# Recognition of an HK97 gp10 family phage protein by an antibody Fv

The starting design was an antibody Fv that sat across a helical face and adjoining loop of its target, an HK97 gp10 family phage protein from unclassified Betaproteobacteria. All structures and binding outcomes described here were computed, not measured.

Target: MINFEEKRAAAAAHIRRTVDEVLKVAQSARASAMVAGGSKPHVSISKQVSDLNDAYFRAMLSGIEFATRGHFDHGRESYGFTEWILRGRLVDVTVRAKQGDPG

Starting design: VH: QVQLQQPGAELVKPGASVRLSCKASGYTFTFGIMYWVRQRPGQGLQSIGGIFPLNGLTNFNERFKTKATLTVDKSSSIAYLQLNSLTSEDSAVYYCTRFVLLYGGRGFDYWGQGTLVTVSA VL: DIQMTQTTSSLSASLGDRVTISCRASQDISNYLNWYQQKPDGTVKLLIYYTSNLYSGVSSRFSGSGSGTDYSLTIKNLEQEDIATYFCQQLLSSPYTFGGGTKLEIK

Backbone model:
């Protein structure tokens, strides 16, 4: 009994909820975040950390995986940062971490 | 240090419900994902589902979706597993365990001691 | 759901031996494979994550290997404390399923 318009609205709402949960996790971890449009949203998250093994940073990554039902790749070192990419069903997420002074 | 404390045993009657607790300490509870795992006598481990205390979001193994309810009390750092409509097939040890992203992988790195649930008339 | 199979349900070995425990996934799990030790008292510990990474504080007598669908845990120089049941687990996709376990006994 669900018509096409109801299915489209439910899918869009689910995407918005997923983006909102990812942003909530990033905000709680005091990371910067940006959302880009398109048929599948992409959330870009940046954070400066003293150590990539920091438990709070890893908890942020875990929370994003949980919210999206996805998982990050192993991470790639790049020029001055490490980048993780999650290709979720509804939302893609990129996290960039730059190691810096723990202050 | 991370600790997950569970009561040792619960005795319940068929048809009843039970709520199992897992008291967490040694980490930021709201930011840690908690999973529950069942082990029937003489059998392997079976994931029930997990909860993210920050927002209450849950992930269930589909076969437990109607049997189990996951909640948290953020102020007390306690995770709860409620099991409904108990039968003898629900008699098992129930573990809580913390899910983490490890460097290079994932894991359940800390486990509670388990609660033995016995469903008996 | 991804099925995890440990065909050997129990294994007997002598102190000082080297043993290998096998685990097979129903599909490629891209090395997202962990090993856990469950002692007779029910205590569970993470040993190895992502196929071959030793968890903090775990003896180097434990090692893991494999790829694709086939994985193994090796324990060398068996000690009395290694009496336990060993479980593999895939962490590629939820639900994160476990193998049936391999009980190791010291004869």
């Amino acid at each position: 009994m669900i018509n096409f318009e109801e299915k489209r609205a439910a899918a869009a709402a689910h995407i918005r909820r997923t983006v909102d949960e990812v942003l909530k996790v990033a905000q709680s971890a005091r990371a910067s975040a940006m959302v880009a449009g398109g048929s599948k949203p992409h959330v870009s998250i940046s954070k400066q950390v003293s150590d990539l093994n920091d438990a709070y940073f890893r908890a942020m990554l875990s929370g994003i995986e949980f919210a999206t039902r996805g998982h990050f790749d192993h991470g790639r070192e790049s020029y001055g940062f490490t980048e993780w990419i999650l290709r979720g069903r509804l939302v893609d997420v990129t996290v960039r971490a730059k190691q810096g002074d723990p202050g | 240090q991370v600790q997950l404390q569970q009561p040792g045993a619960e005795l319940v009657k068929p048809g009843a419900s039970v709520r199992l607790s897992c008291k967490a300490s040694g980490y930021t509870f709201t930011f840690g994902i908690m999973y529950w795992v069942r082990q029937r006598p003489g059998q392997g481990l079976q994931s029930i589902g997990g909860i993210f205390p920050l927002n209450g979001l849950t992930n269930f193994n589909e076969r437990f979706k109607t049997k189990a309810t996951l909640t948290v009390d953020k102020s007390s750092s306690i995770a709860y597993l409620q099991l409904n409509s108990l039968t003898s097939e629900d008699s098992a040890v129930y573990y809580c365990t913390r899910f983490v992203l490890l460097y290079g992988g994932r894991g359940f790195d800390y486990w509670g001691q388990g609660t033995l649930v016995t469903v008996s008339a | 759901d991804i099925q995890m199979t440990q065909t050997t349900s129990s294994l007997s070995a002598s102190l000082g031996d080297r043993v290998t425990i096998s685990c097979r996934a129903s599909q490629d799990i891209s090395n997202y494979l962990n090993w856990y030790q469950q002692k007779p008292d029910g205590t569970v510990k993470l040993l190895i994550y992502y196929t071959s990474n030793l968890y903090s504080g775990v003896s180097s007598r434990f090692s893991g290997s494999g790829s694709g669908t086939d994985y193994s845990l090796t324990i060398k120089n068996l000690e009395q404390e290694d009496i336990a049941t060993y479980f593999c687990q895939q962490l590629l996709s939820s639900p994160y399923t476990f193998g049936g376990g391999t009980k190791l006994e010291i004869k």

Numbering is sequential along each chain. Binder residues carry the prefix VH or VL, and all others belong to the target.

VH Phe31 covered a largely nonpolar patch spanning Val25, Ser28, Ala29, Tyr56, Ala59 and Met60. Several side chains, including VH Phe52 and VH Leu57, surrounded Phe66, while VH Arg106 formed a salt bridge with Glu65. Each mutant was compared with its parent sequence, the best design up to that point.

## VH Trp54, VH Ile57 and VL Tyr92

Tryptophan in place of VH Leu54, isoleucine in place of VH Leu57 and tyrosine in place of VL Leu92 together seemed to hurt predicted binding. The tryptophan touched Ser28 but not Val25, and VH Phe31 lost Ser28 and Ala29. The two bulky rings may have competed for one patch. The starting design was retained.

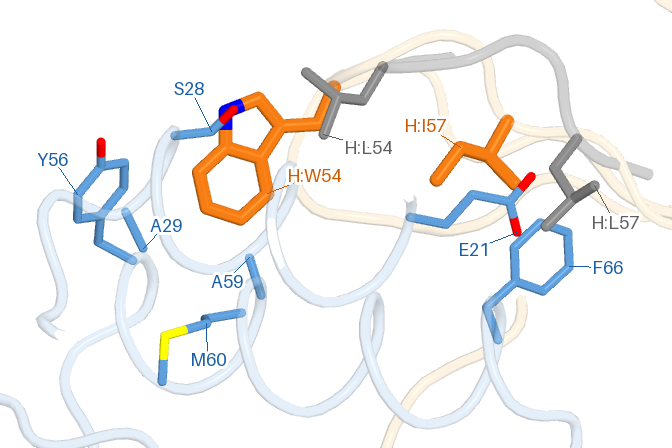
VH Leu54 and VH Leu57 (gray) replaced by tryptophan and isoleucine (orange), with target residues including Glu21, Ser28 and Phe66 (blue). In every panel, a dashed line is a polar contact in that particular model; only those that persist from model to model count as bonds in the text.

## VL Tyr92

With only tyrosine in place of VL Leu92, the prediction looked like a wash, and the mutation was dropped. Both residues hydrogen-bonded to His71 through their backbone, which needs no particular side chain. The preceding loss therefore probably involved the VH mutations.

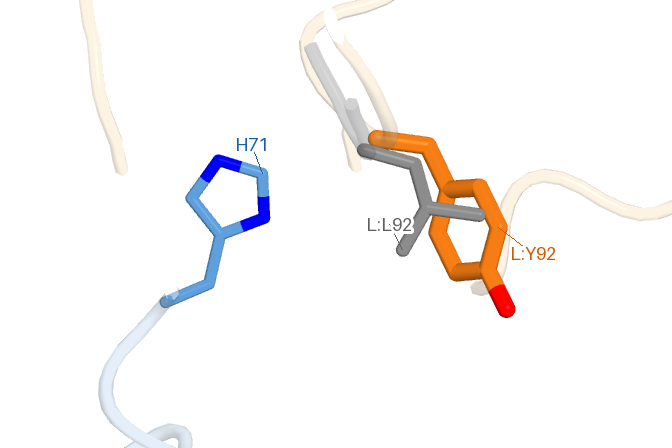
Tyrosine in place of VL Leu92, with His71.

## VH Thr31, Leu52 and Leu106

Threonine in place of VH Phe31, with leucines in place of VH Phe52 and VH Arg106, made the Fv a far looser predicted binder. No reliable pose emerged. Removing two interface rings and a salt bridge was plausibly costly, but their effects could not be separated.

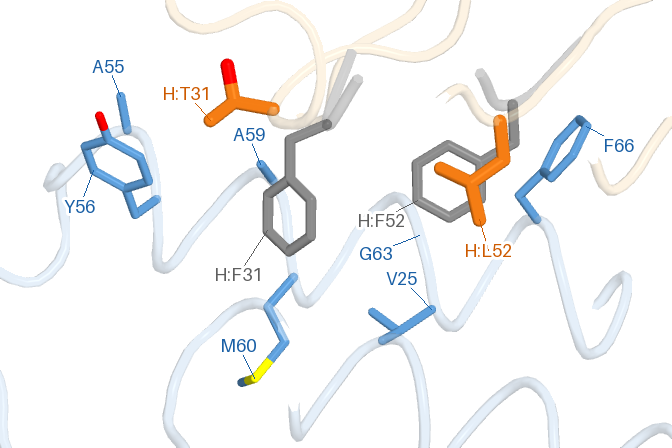
Threonine and leucine in place of VH Phe31 and VH Phe52, with Val25, Tyr56 and Phe66.

## VH Val51, Ser52 and Ile54

With valine in place of VH Ile51, serine in place of VH Phe52 and isoleucine in place of VH Leu54, modelled recognition was far poorer than in the parent sequence. The Fv could not be placed with confidence. Serine was the most drastic substitution, removing a ring that had met Val25, Gly63 and Phe66, but it was not tested alone.

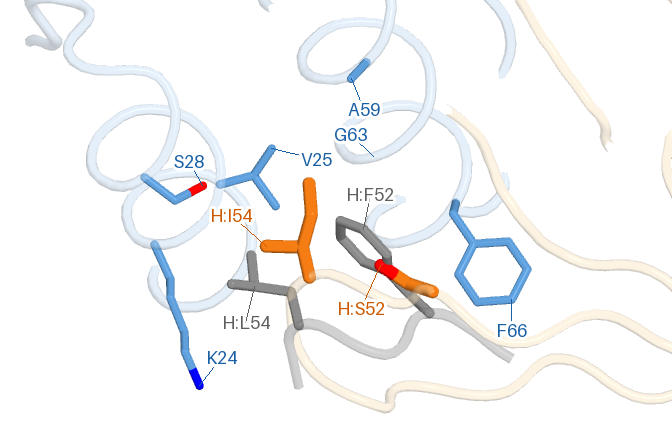
Serine and isoleucine in place of VH Phe52 and VH Leu54, with Val25, Ser28 and Phe66.

## VH Leu31, VH Trp54 and VL Asp94

The binder received leucine in place of VH Phe31, tryptophan in place of VH Leu54 and aspartate in place of VL Ser94, and its predicted affinity rose. The pose shifted: VH Trp54 spread over Ser28, Ala29, Tyr56, Ala59 and Met60, while VH Leu31 lay against Ala55, Tyr56 and Ala59. VL Asp94 brought a negative charge against Arg69, although VH Asn55 lost Glu21.

The smaller leucine may have given the tryptophan room that it had lacked beside phenylalanine. This mutant became the parent sequence.

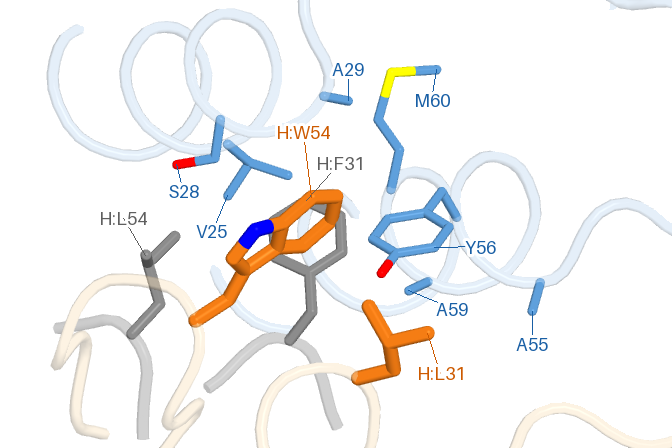
Leucine and tryptophan in place of VH Phe31 and VH Leu54, with Ser28, Tyr56 and Ala59.

## VH Ile57

Isoleucine in place of VH Leu57 seemed to do nothing for predicted binding and was set aside. The isomer kept Glu21 and Phe66 but lost Ala67, while the backbone of VH Asn55 gained a hydrogen bond to Lys24, apparently an even trade.

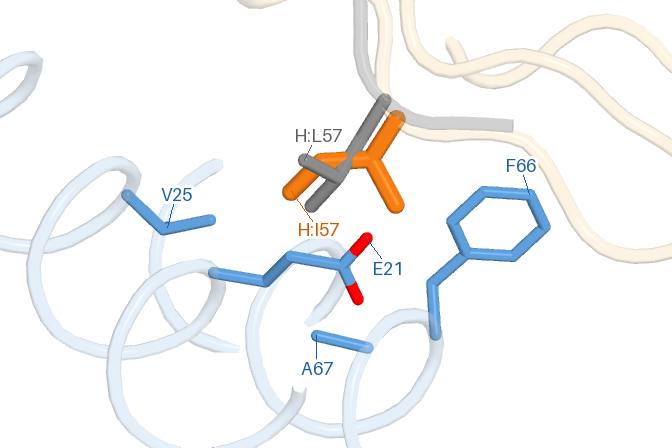
Isoleucine in place of VH Leu57, with Glu21, Phe66 and Ala67.

## VH Asn31, VH Phe57 and VL Ser94

Asparagine in place of VH Leu31, phenylalanine in place of VH Leu57 and serine in place of VL Asp94 looked like a long step backward in the prediction. Without a dependable pose, the cause remained uncertain. Candidates included a polar amide on a nonpolar patch, extra bulk near Phe66 and loss of the charge facing Arg69.

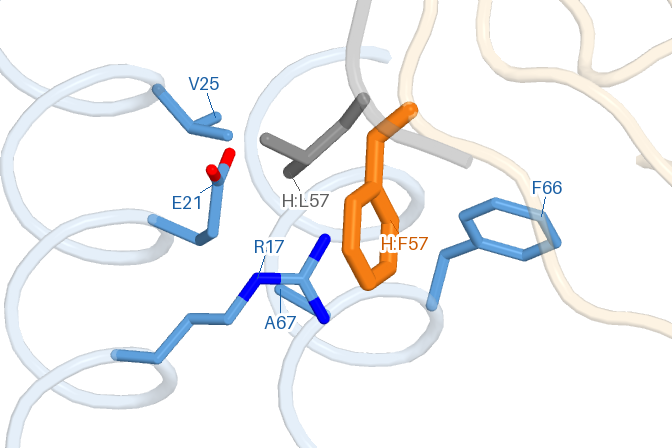
Phenylalanine in place of VH Leu57, with Glu21, Phe66 and Ala67.

## VH Trp99

Tryptophan in place of VH Phe99 yielded a tighter predicted binder. The phenylalanine had made no consistent contact in the parent sequence, whereas the larger indole reached Ser62 and Glu65, probably filling a gap against the helix. The mutation was carried forward.

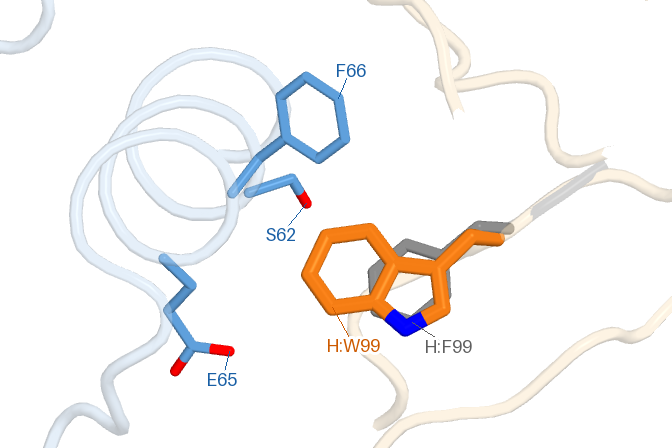
Tryptophan in place of VH Phe99, with Ser62, Glu65 and Phe66.

## VH Ile101 and Trp103

With isoleucine in place of VH Leu101 and tryptophan in place of VH Tyr103, computed recognition about equalled that of the parent sequence. The isoleucine added packing against Ser62 and Glu65, and the tryptophan against Leu52, Leu61 and Trp84. However, VH Phe52 lost Val25 and VH Trp54 lost Met60, perhaps cancelling those gains. Neither mutation was kept.

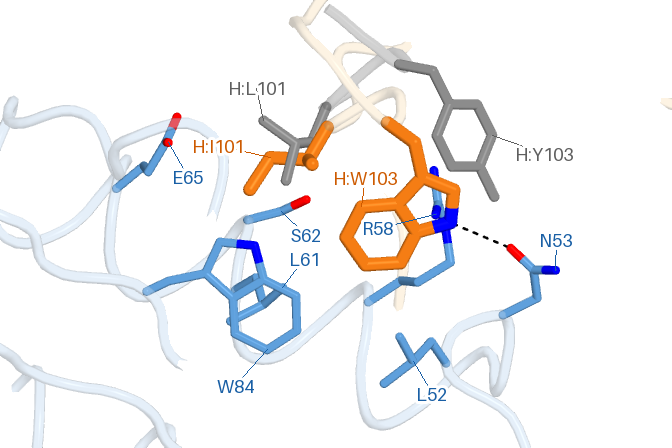
Isoleucine and tryptophan in place of VH Leu101 and VH Tyr103, with Arg58, Leu61 and Trp84.

## VH Ile57 and Lys106

The binder took isoleucine in place of VH Leu57 and lysine in place of VH Arg106, and its expected affinity rose. The lysine preserved the Glu65 salt bridge and His71 hydrogen bond, and added a hydrogen bond to the Gly70 backbone. The isoleucine touched the same residues as the leucine and had been neutral in an earlier parent sequence, so lysine was the likelier contributor. Both were carried forward.

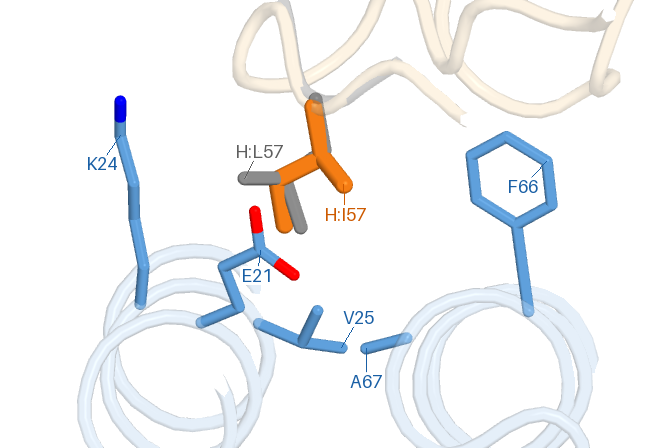
Isoleucine in place of VH Leu57, with Glu21, Lys24 and Phe66.

## VH Lys57, Phe99 and Phe106

Lysine in place of VH Ile57, with phenylalanines in place of VH Trp99 and VH Lys106, seemed to hurt predicted binding badly. The pose was unresolved. The set removed both the favorable indole and the charge paired with Glu65, though no single mutation could be blamed.

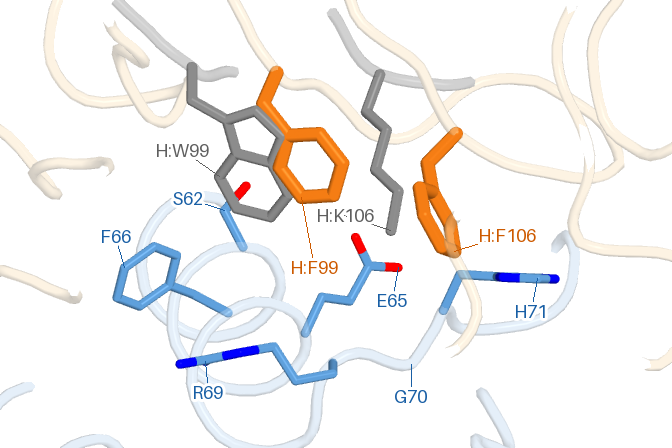
Phenylalanines in place of VH Trp99 and VH Lys106, with Ser62, Glu65 and His71.

## VH Tyr52, VH Tyr58 and VL Asn32

The mutant with tyrosines in place of VH Phe52 and VH Thr58, and asparagine in place of VL Tyr32, looked like a step backward when modelled. VH Tyr52 hydrogen-bonded to the Ala59 backbone but lost Val25, and VH Tyr58 only grazed the target. VL Asn32 scarcely reached His71, which also lost its bond to VL Leu92. The new hydrogen bond apparently did not repay these losses.

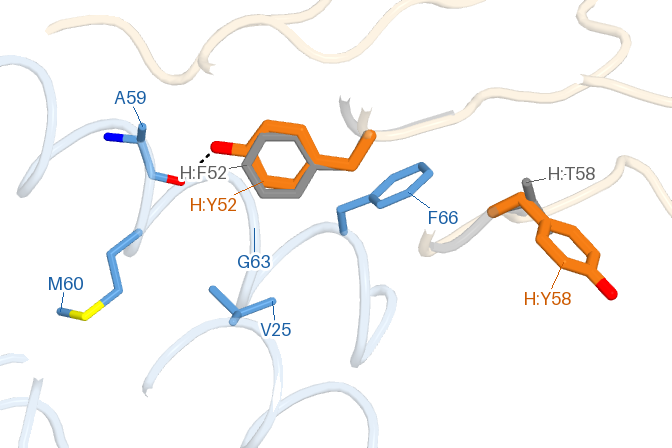
Tyrosines in place of VH Phe52 and VH Thr58, with Val25, Ala59 and Phe66.

## VH Arg101

Arginine in place of VH Leu101 left predicted binding neither tighter nor looser, and was not adopted. It formed a salt bridge with Glu65 but gave up Arg58. Because VH Lys106 already paired with Glu65, a second positive charge may have added little.

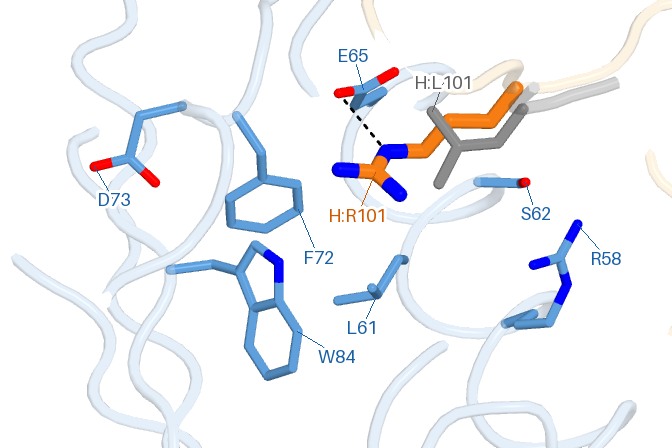
Arginine in place of VH Leu101, with Arg58, Leu61 and Glu65.

## VH Leu33, Ser55 and Trp103

With leucine in place of VH Ile33, serine in place of VH Asn55 and tryptophan in place of VH Tyr103, predicted recognition was poorer. The first two kept their partners, and the tryptophan settled against Arg58, so the contacts did not explain the decline.

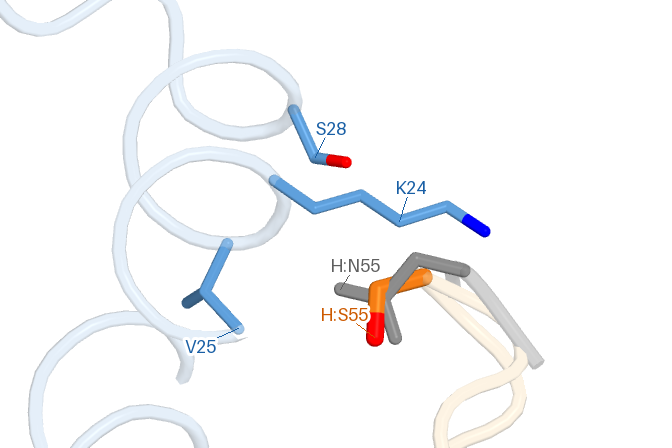
Serine in place of VH Asn55, with Lys24, Val25 and Ser28.

## VH Gly54 and Phe57

The binder was given glycine in place of VH Trp54 and phenylalanine in place of VH Ile57, and its computed affinity fell sharply. Glycine, having no side chain, surrendered the packing on Ser28, Ala29, Tyr56 and Ala59, and neighboring VH Asn55 lost Lys24. The phenylalanine added Ala67. Loss of the indole was the more plausible cause, although it was not isolated.

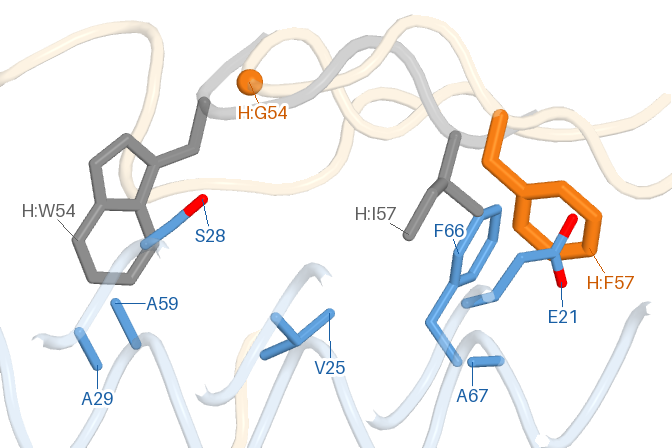
Glycine and phenylalanine in place of VH Trp54 and VH Ile57, with Ser28, Ala29 and Phe66.

## VH Lys57

Lysine in place of VH Ile57, on its own, seemed to hurt predicted binding. It touched Glu21 and Phe66 but formed no salt bridge. Meanwhile VH Phe52 lost Val25 and Ala59, and VH Trp54 lost Tyr56, suggesting that the flexible, charged side chain unsettled the loop's packing.

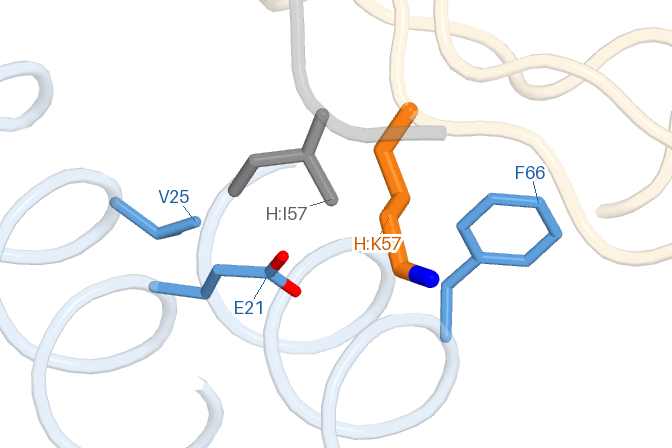
Lysine in place of VH Ile57, with Glu21, Val25 and Phe66.

## The resulting design and the target's preferences

The best design carried VH Leu31, VH Trp54, VH Ile57, VH Trp99, VH Lys106 and VL Asp94. It had a confidently modelled interface and was predicted to bind far better than the starting design.

Final design: VH: QVQLQQPGAELVKPGASVRLSCKASGYTFTLGIMYWVRQRPGQGLQSIGGIFPWNGITNFNERFKTKATLTVDKSSSIAYLQLNSLTSEDSAVYYCTRWVLLYGGKGFDYWGQGTLVTVSA VL: DIQMTQTTSSLSASLGDRVTISCRASQDISNYLNWYQQKPDGTVKLLIYYTSNLYSGVSSRFSGSGSGTDYSLTIKNLEQEDIATYFCQQLLSDPYTFGGGTKLEIK

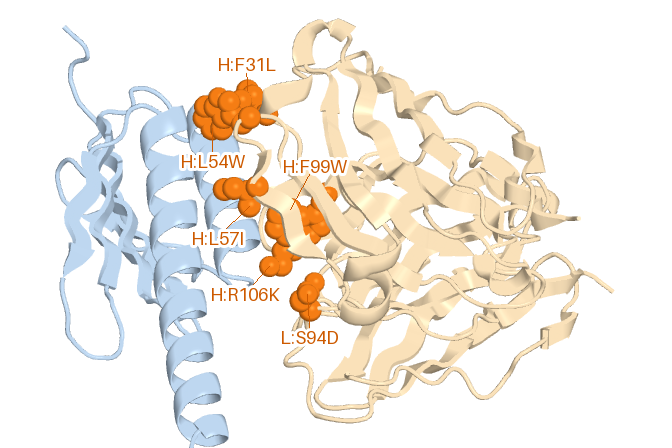
The final complex, with the target pale blue, the binder pale orange and side chains that differ from the start as orange spheres.

On the helices, the predictions favored nonpolar side chains of complementary size. VH Trp54 and the smaller VH Leu31 shared the patch around Tyr56 and Ala59, while aromatic VH Phe52 and VH Trp99 gathered around Phe66 with aliphatic VH Ile33 and VH Ile57. Toward the target's loop, they favored matched charges, with VH Lys106 against Glu65 and VL Asp94 against Arg69, alongside VL Tyr32 and backbone hydrogen bonds at His71.

They disfavored lysine at VH position 57 and combinations that stripped the rings from VH Phe52 or VH Trp54, or the positive charge from VH position 106. Extra contacts at VH positions 101 and 103 brought no predicted benefit.